Mutation trials on a nanobody against a bacterial RidA family protein

Target, a bacterial RidA family protein: MSSSQHPYSLAFEKDGVVYISGATSIDYATHQPVEGDAQAVDAALDEVERRLRSVGLELRHIVKATYFLVDLGLREHANRQFETRFQDPRPARTVVGVAANPYGGKCVIDVIAHR

Starting nanobody binder: QVQLQESGGGLVQAGGSLRLSCAVSGSSISKYDLDWYRQAPGKQRELVASLFRDGQTYYADSVKGRFTITRDNAKNTVYLQMNSLKPEDTAVYYCHAIRYNPKPPPSRAEYWGQGTQVTVSS

Co-folded model of the target and the binder:
């Protein structure tokens, strides 16, 4: 019996444009949230990277990223991450505060990437 | 410390074959997603092939059907079999390993080999 089931795609490509579903700052094997603030922001982007790599892309292919943060104090970590993980020109970005993310994750990131 | 060492590059005529090897020391390759990248002079490094921990593979369109990535966990080695080589396959080929560990403390580990030259003559 497969326990892995998604009613949506983790990565969907059409005409060279790749849409990555929101990647949550959790351990995906256990659904336990990543605790530390910087660590959660890092974990969400790492999952985005892993999904991009599954379709042959890298972070450099991202054109738009949206960050869903349960605490806008996390924005400083997202800024530092953008400076260290992306080269110029960096992706367009939206950061928004939310009441909750799935599984109690501090951060969700979705992205649009171009091949 | 984790180290990746490529070998098997060289000069080959178009239509020929080569098998690249990447020997890994300092960690088991079973923990990693494994890749081959290549970089031709004046061009960006591009992903050629990936072998994920779950056994799934990815191949760039330019090499699909001609190149095969495999691994041998007992030898801790990843391979790239390159068949039907073309002059446009000429590049330095790099082995790459990456692991994402979500367990506290979460970490991302990434390692590159030094590269091996493949030259395909017409």
């Amino acid at each position: 019996m497969s326990s892995s089931q998604h009613p949506y795609s983790l990565a969907f490509e059409k005409d060279g444009v790749v849409y990555i579903s929101g990647a949550t700052s959790i351990d995906y094997a256990t659904h336990q949230p990543v605790e530390g603030d910087a660590q959660a922001v890092d974990a969400a982007l790492d999952e985005v990277e892993r999904r991009l790599r599954s379709v042959g892309l890298e972070l450099r292919h991202i054109v738009k990223a949206t960050y869903f943060l349960v605490d806008l104090g996390l924005r400083e970590h997202a800024n530092r991450q953008f400076e260290t993980r992306f080269q110029d020109p960096r992706p367009a970005r939206t950061v928004v505060g939310v009441a909750a993310n799935p599984y109690g994750g501090k951060c969700v990131i979705d992205v649009i990437a171009h091949r | 410390q984790v180290q990746l060492q490529e070998s098997g590059g060289g000069l080959v005529q178009a239509g020929g074959s080569l098998r690249l090897s990447c020997a890994v020391s300092g960690s088991s390759i079973s923990k990693y997603d494994l890749d081959w990248y290549r970089q031709a002079p004046g061009k960006q490094r591009e992903l050629v092939a990936s072998l994920f921990r779950d056994g799934q593979t990815y191949y760039a369109d330019s090499v699909k059907g001609r190149f095969t990535i495999t691994r041998d966990n007992a030898k801790n080695t990843v391979y790239l079999q390159m068949n039907s080589l073309k002059p446009e396959d000429t590049a330095v080929y790099y082995c790459h390993a990456i692991r994402y560990n979500p367990k506290p403390p979460p970490s991302r580990a990434e390692y590159w080999g030094q590269g091996t030259q493949v030259t395909v003559s017409s």

All structures and outcomes here are computed predictions about the interface, not measurements.

Trial 1 applies Y58P/I98T to the starting binder, the first working design. In CDR2, Tyr58 rests on target Val55 and Gly56 and hydrogen-bonds to Arg115, while Ile98 in CDR3 grazes target Glu49 and Arg53. The pair is flagged for a large predicted affinity loss. The variant cannot be placed reliably on the target. Proline may distort the CDR2 strand, but neither mutation is tested alone.

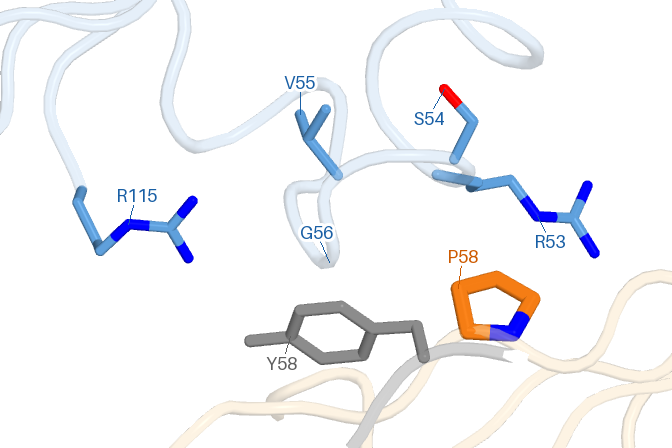
Y58P near target Val55, Gly56 and Arg115, with the old side chain gray, the new one orange and target residues blue. Throughout, dashed lines are the polar contacts of just the one model drawn; only those that persist from model to model count as bonds in the text.

Trial 2 is D35E/Y58A. It lengthens CDR1 Asp35, which forms a salt bridge with target Arg53, and removes the Tyr58 ring from target Val55, Gly56 and Arg115. Under these mutations, predicted affinity falls sharply. Again no dependable complex emerges, so the cause is unclear, though a longer acid might misalign the bridge.

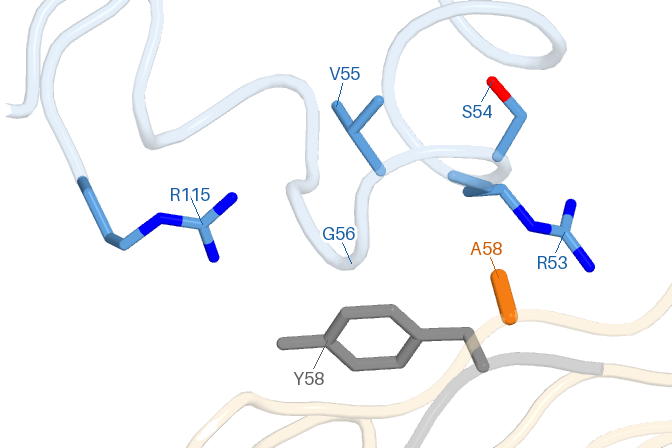
Y58A beside target Val55, Gly56 and Arg115.

Trial 3 makes H96N/P106L in CDR3. His96 has no regular partner, and Pro106 lies against target Val34 and Gln39. The prediction places the pair below the working design. Asn96 gains a hydrogen bond to target Arg53, but Leu106 only brushes target Val34, and binder Tyr100 stops packing against target Glu49. The lost packing may outweigh the new bond.

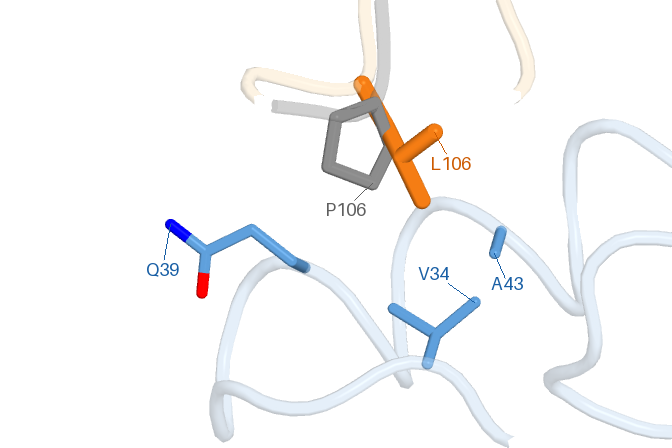
P106L with target Val34, Gln39 and Ala43.

Trial 4, Y58G/P102F, removes the side chain that meets target Val55, Gly56 and Arg115, and replaces CDR3 Pro102, which sits on target Asp27. With both applied, binding is expected to go up, and this becomes the working design. Phe102 covers target Asp27 and Val34, while Gly58 skims target Arg53 and Ser54. Binder Asp33 gains a salt bridge to target Arg50, and framework Gln44 and Leu47 settle against target Arg60 and Arg53, respectively. Binder Tyr37 leaves target Glu58, and Tyr100 leaves target Glu49. The binder seems to reseat itself, which could reflect the added ring, the removed one or both.

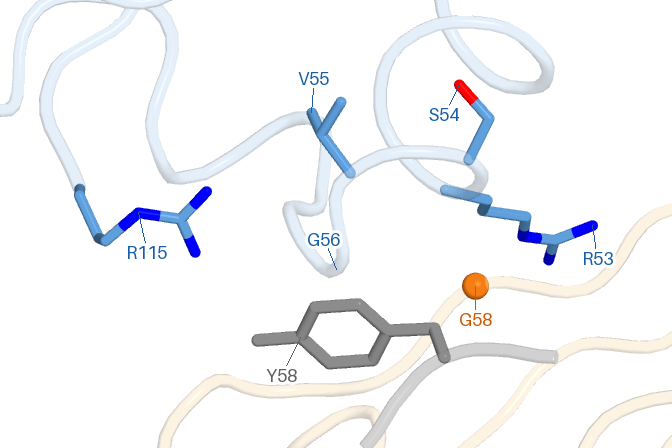
Y58G facing target Arg53 through Gly56 and Arg115.

Trial 5 is N101S, at a CDR3 position with no lasting target contact. Modelled binding worsens greatly. Ser101 is no more engaged, and binder Gln44 loses its packing against target Arg60. These contacts hardly explain so large a drop; a change in loop shape is one possibility.

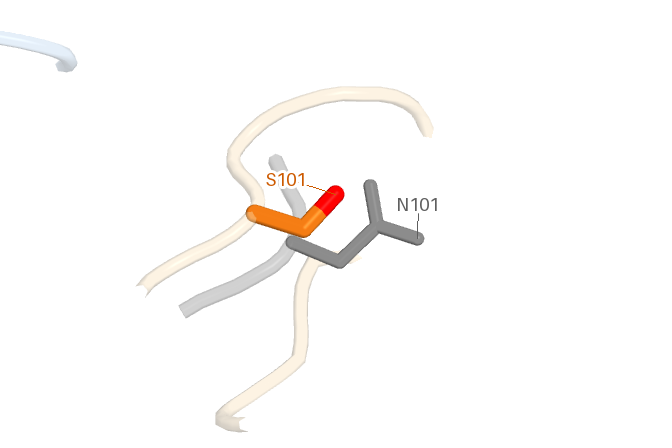
N101S, with no target residue near enough to show.

Trial 6 makes P104V in CDR3, where Pro104 lightly touches target Glu35. The flag is a predicted affinity gain, and the mutation is kept. Val104 makes no persistent contact, but binder Phe102 now reaches target Ala43 as Pro106 comes off target Gln39. Releasing proline's backbone constraint may let the loop seat its phenyl ring better.

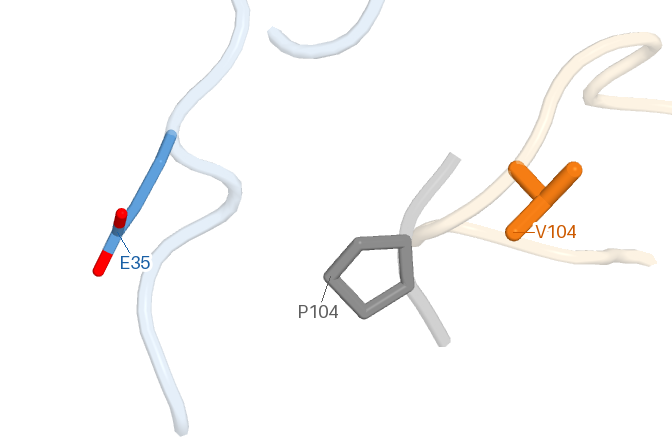
P104V near target Glu35.

Trial 7 is Q56E/G58Y in CDR2. Gln56 hydrogen-bonds to the backbone of target Met1, and Gly58 skims target Arg53 and Ser54. Under this pair, computed affinity goes down. Glu56 loses hold of the target, while Tyr58 recovers its original contacts. Hydrogen bonds appear from binder Arg45 and Tyr100 to target Arg60 and Glu49, but binder Asp33 loses its bridge to target Arg50, and Leu47 loses its packing on target Arg53 and its backbone bond to Glu58. The tyrosine may push the binder toward its earlier seating, though its effect is not isolated.

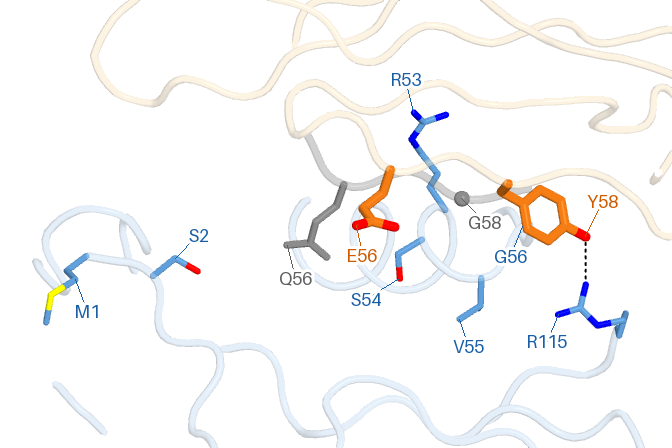
G58Y and Q56E with target Met1, Val55, Gly56 and Arg115.

Trial 8 makes R53T/Q56E, also in CDR2. The binder's Arg53 has no stable partner, and Gln56 bonds to the backbone of target Met1. The computed ranking puts the variant above the working design, so both mutations carry forward. Thr53 just reaches target Arg50, and Glu56 just reaches target Met1. Such faint contacts explain little, but both changes make the binder more negative, which plausibly suits the patch around target Arg50 and Arg53.

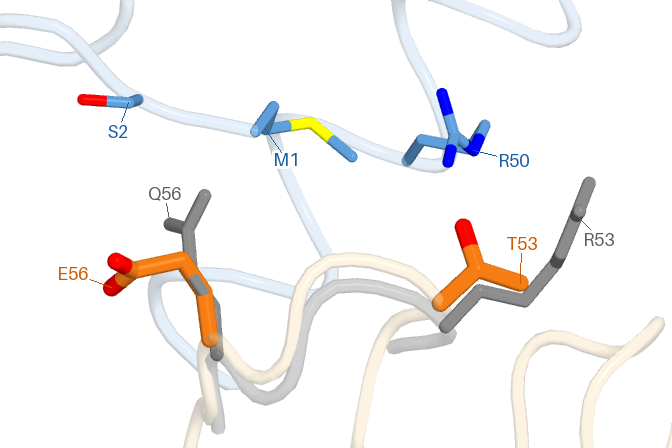
Q56E and R53T near target Met1, Ser2 and Arg50.

Trial 9 is F52M. In CDR2, Phe52 lies against target Met1, Arg50, Arg53 and Ser54. If methionine replaces it, binding is predicted to go down. Met52 loses target Met1 but keeps the rest. Binder Asp33 and Ser50 close in on target Arg53, and binder Lys64 approaches the like-charged target Arg115. A flat, rigid ring probably fits against the arginines better than a flexible chain does.

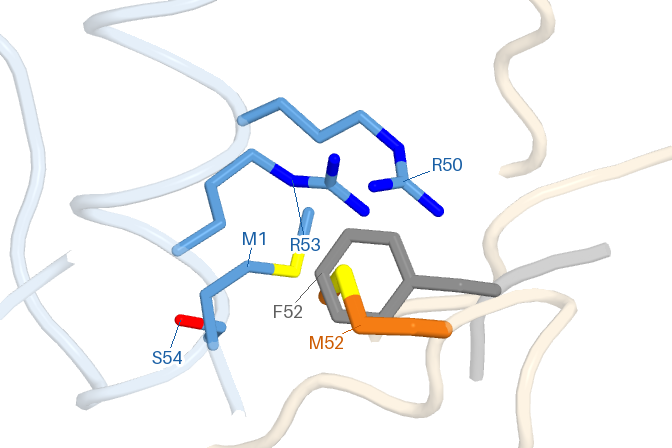
F52M against target Met1, Arg50, Arg53 and Ser54.

Trial 10 makes S28I/L34M in CDR1, where neither residue holds a target contact. Predicted binding worsens. The replacements do not engage the target either, so contacts offer no explanation. Position 34 usually points into a nanobody's core, and changing it might shift the neighboring Asp33 and Asp35.

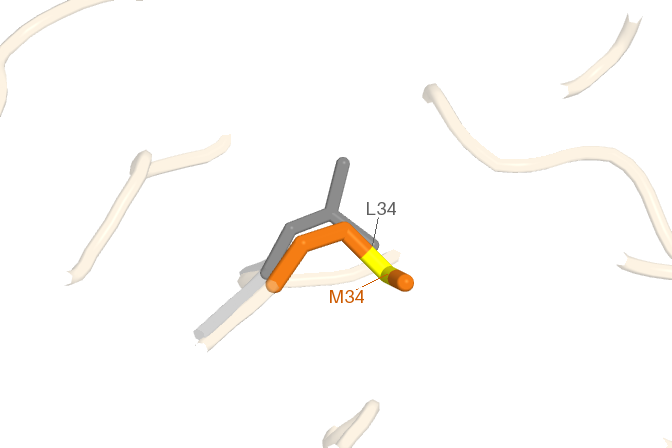
L34M, with no target residue within drawing range.

Trial 11 is N101S/V104G/S107T in CDR3. Asn101 has no regular partner, Val104 grazes target Gln39, and Ser107 grazes target Asp42. The set is flagged for a predicted affinity loss. Thr107 packs against target Gln39, while Ser101 and Gly104 stay unengaged. N101S, unfavorable alone, may contribute, and glycine may loosen the loop.

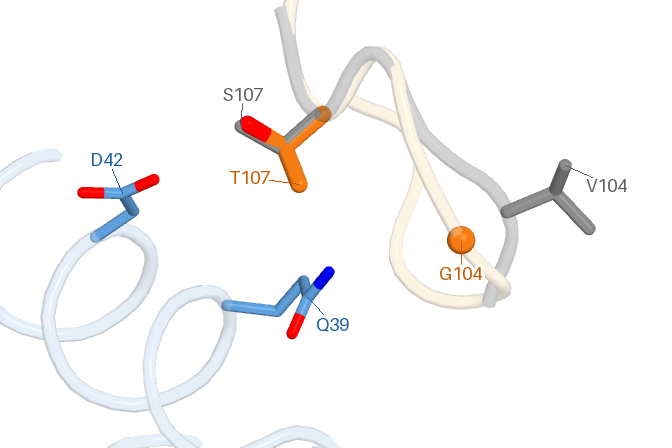
S107T and V104G near target Gln39 and Asp42.

Trial 12 makes Y100N in CDR3, where Tyr100 lies across target Asp46 and Arg50. Under this mutation, modelled affinity drops steeply. Asn100 retains only target Asp46, and binder Pro105 slips off target Gln39. The short amide apparently cannot span successive turns of the target helix as the ring does.

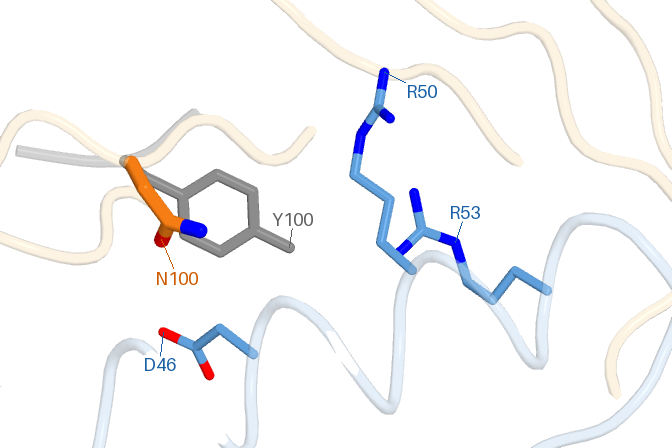
Y100N beside target Asp46, Arg50 and Arg53.

Trial 13 is D33E/F52R/V104S. Asp33 in CDR1 bridges to target Arg50 and Arg53, Phe52 covers those arginines plus target Met1 and Ser54, and Val104 brushes target Gln39. The prediction places the variant far below the working design. Glu33 keeps only the bridge to target Arg50, Arg52 rests on target Ser54 with its charge close to Arg50, and Ser104 is unengaged. Binder Ser50 picks up target Arg53, but binder Gln44 and Pro105 lose their packing. Repulsion and the lost bridge are likely causes, in unknown proportion.

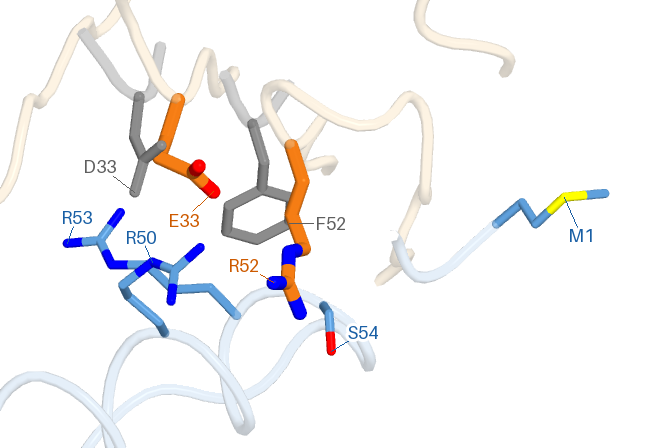
F52R and D33E with target Arg50, Arg53 and Ser54.

Trial 14, K31N/D54T/A109T, changes a residue in each CDR. Only Asp54 touches the target, faintly, at Met1. With these applied, binding is expected to fall a long way. None of the new residues holds a contact. Binder Tyr100 bonds to target Glu49, and Pro106 replaces Pro105 against target Gln39. These shifts do not account for the size of the loss, although removing an acid near the target's amino terminus could matter.

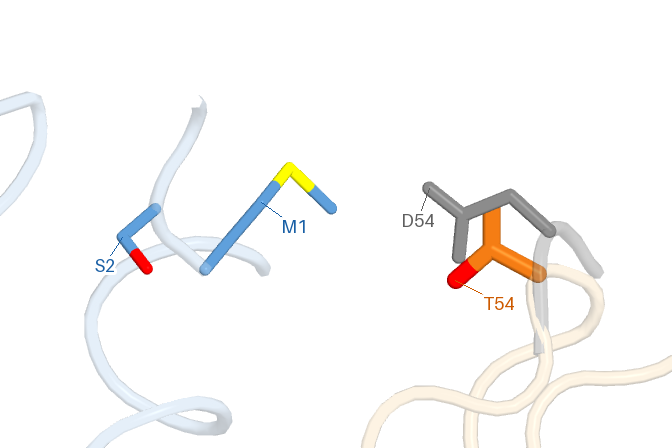
D54T near target Met1 and Ser2.

Trial 15 is T53P in CDR2, where Thr53 just reaches target Arg50. Predicted binding roughly holds, and the working design keeps threonine. Pro53 makes the same marginal contact. Binder Asp33 packs against target Arg53 and Glu56 bonds to the backbone of target Ser2, while binder Gln44 and Pro105 lose packing and Lys64 nears target Arg115. The gains and losses may cancel.

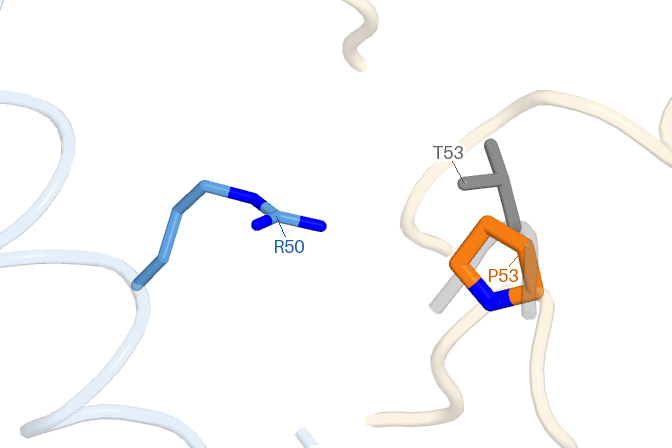
T53P beside target Arg50.

Trial 16 makes K31Y/N101S/P106Y in CDR1 and CDR3. None of the old residues has a lasting target contact in the working design. The flag is a predicted affinity gain, and all three are kept. Tyr106 lies against target Val34, Gln39, Asp42 and Ala43 and hydrogen-bonds to Asp46. Binder Phe102 trades target Ala43 for Ile26, Pro105 leaves target Gln39, and Tyr31 and Ser101 remain unengaged. Tyr106 is a plausible source of the gain, reaching where leucine did not in trial 3, but it is not tested alone. The cost of N101S may be outweighed or may vanish in this altered loop.

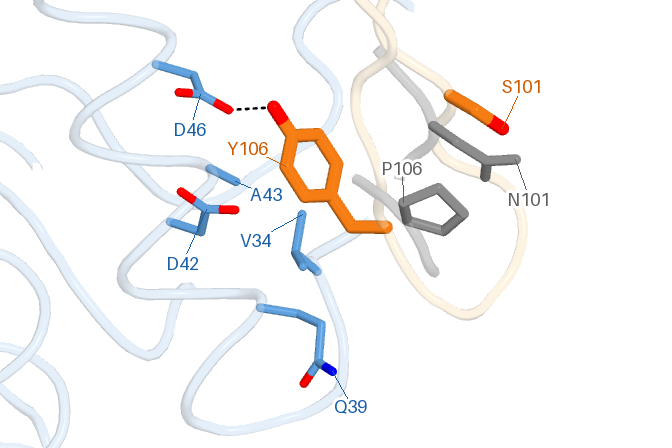
P106Y and N101S near target Val34, Gln39, Asp42, Ala43 and Asp46, with the old binder laid onto the new pose.

Trial 17 is T57A/R108D. Thr57 in CDR2 grazes target Ser54. Arg108 in CDR3 forms salt bridges with target Asp42 and Asp46, though it also lies near target Arg85. Under the pair, predicted affinity goes down sharply. No trustworthy pose is found, so new contacts cannot be read. Reversing the charge beside the target's aspartates probably turns attraction into repulsion, although T57A may contribute.

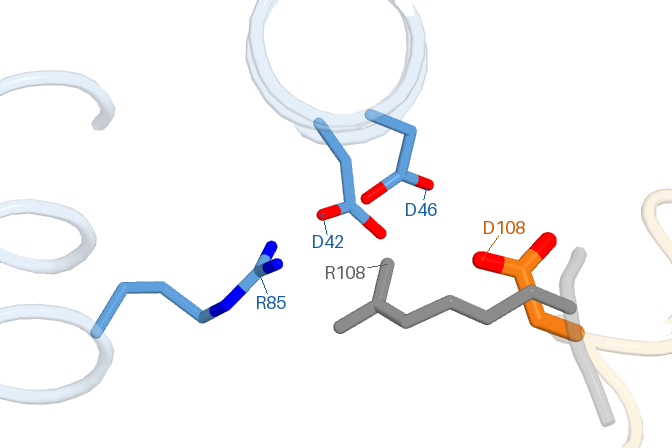
R108D near target Asp42, Asp46 and Arg85, with the variant laid onto the earlier design's pose.

The best design overall comes from trial 16 and is predicted to bind far better than the start, with a confidently modelled interface. It carries K31Y/R53T/Q56E/Y58G/N101S/P102F/P104V/P106Y.

Final binder: QVQLQESGGGLVQAGGSLRLSCAVSGSSISYYDLDWYRQAPGKQRELVASLFTDGETGYADSVKGRFTITRDNAKNTVYLQMNSLKPEDTAVYYCHAIRYSFKVPYSRAEYWGQGTQVTVSS

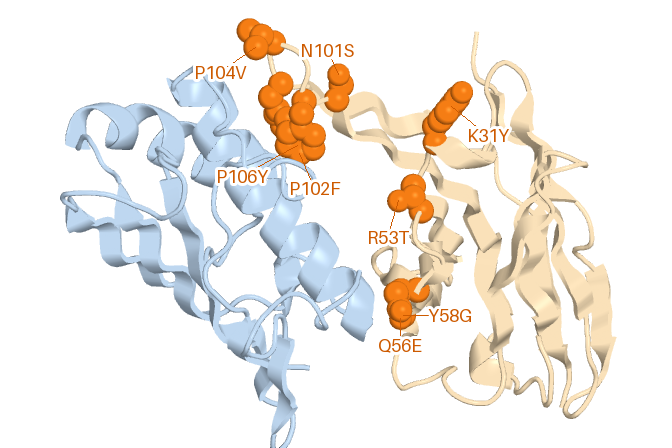
The final complex, with the target pale blue, the binder pale orange and side chains that differ from the start as orange spheres.

The predictions favor a binder that matches the charges along the target's helix: short acids at binder positions 33 and 35 for the patch of target Arg50 and Arg53, and arginine at 108 for target Asp42 and Asp46. Around these they favor aromatic rings, with Phe52 over the target's arginines, Tyr100 across target Asp46 and Arg50, Phe102 on target Ile26, Asp27 and Val34, and Tyr106 between target Val34 and Asp46. The binder's framework contributes Gln44 at target Arg60, Leu47 at target Arg53, Gly56 and Glu58, and Asp61 at target Arg115.

In CDR2, the favored combinations have glycine at 58, an uncharged residue at 53, and acids at 54 and 56 beside the target's amino terminus, though this evidence comes mostly from grouped mutations. Small size at 58 is no guarantee, since the variants carrying alanine or proline there fare poorly. The predictions argue against removing the rings at 52 and 100, placing like charges face to face, and assuming that a residue without target contacts, such as binder Asn101, is free to change.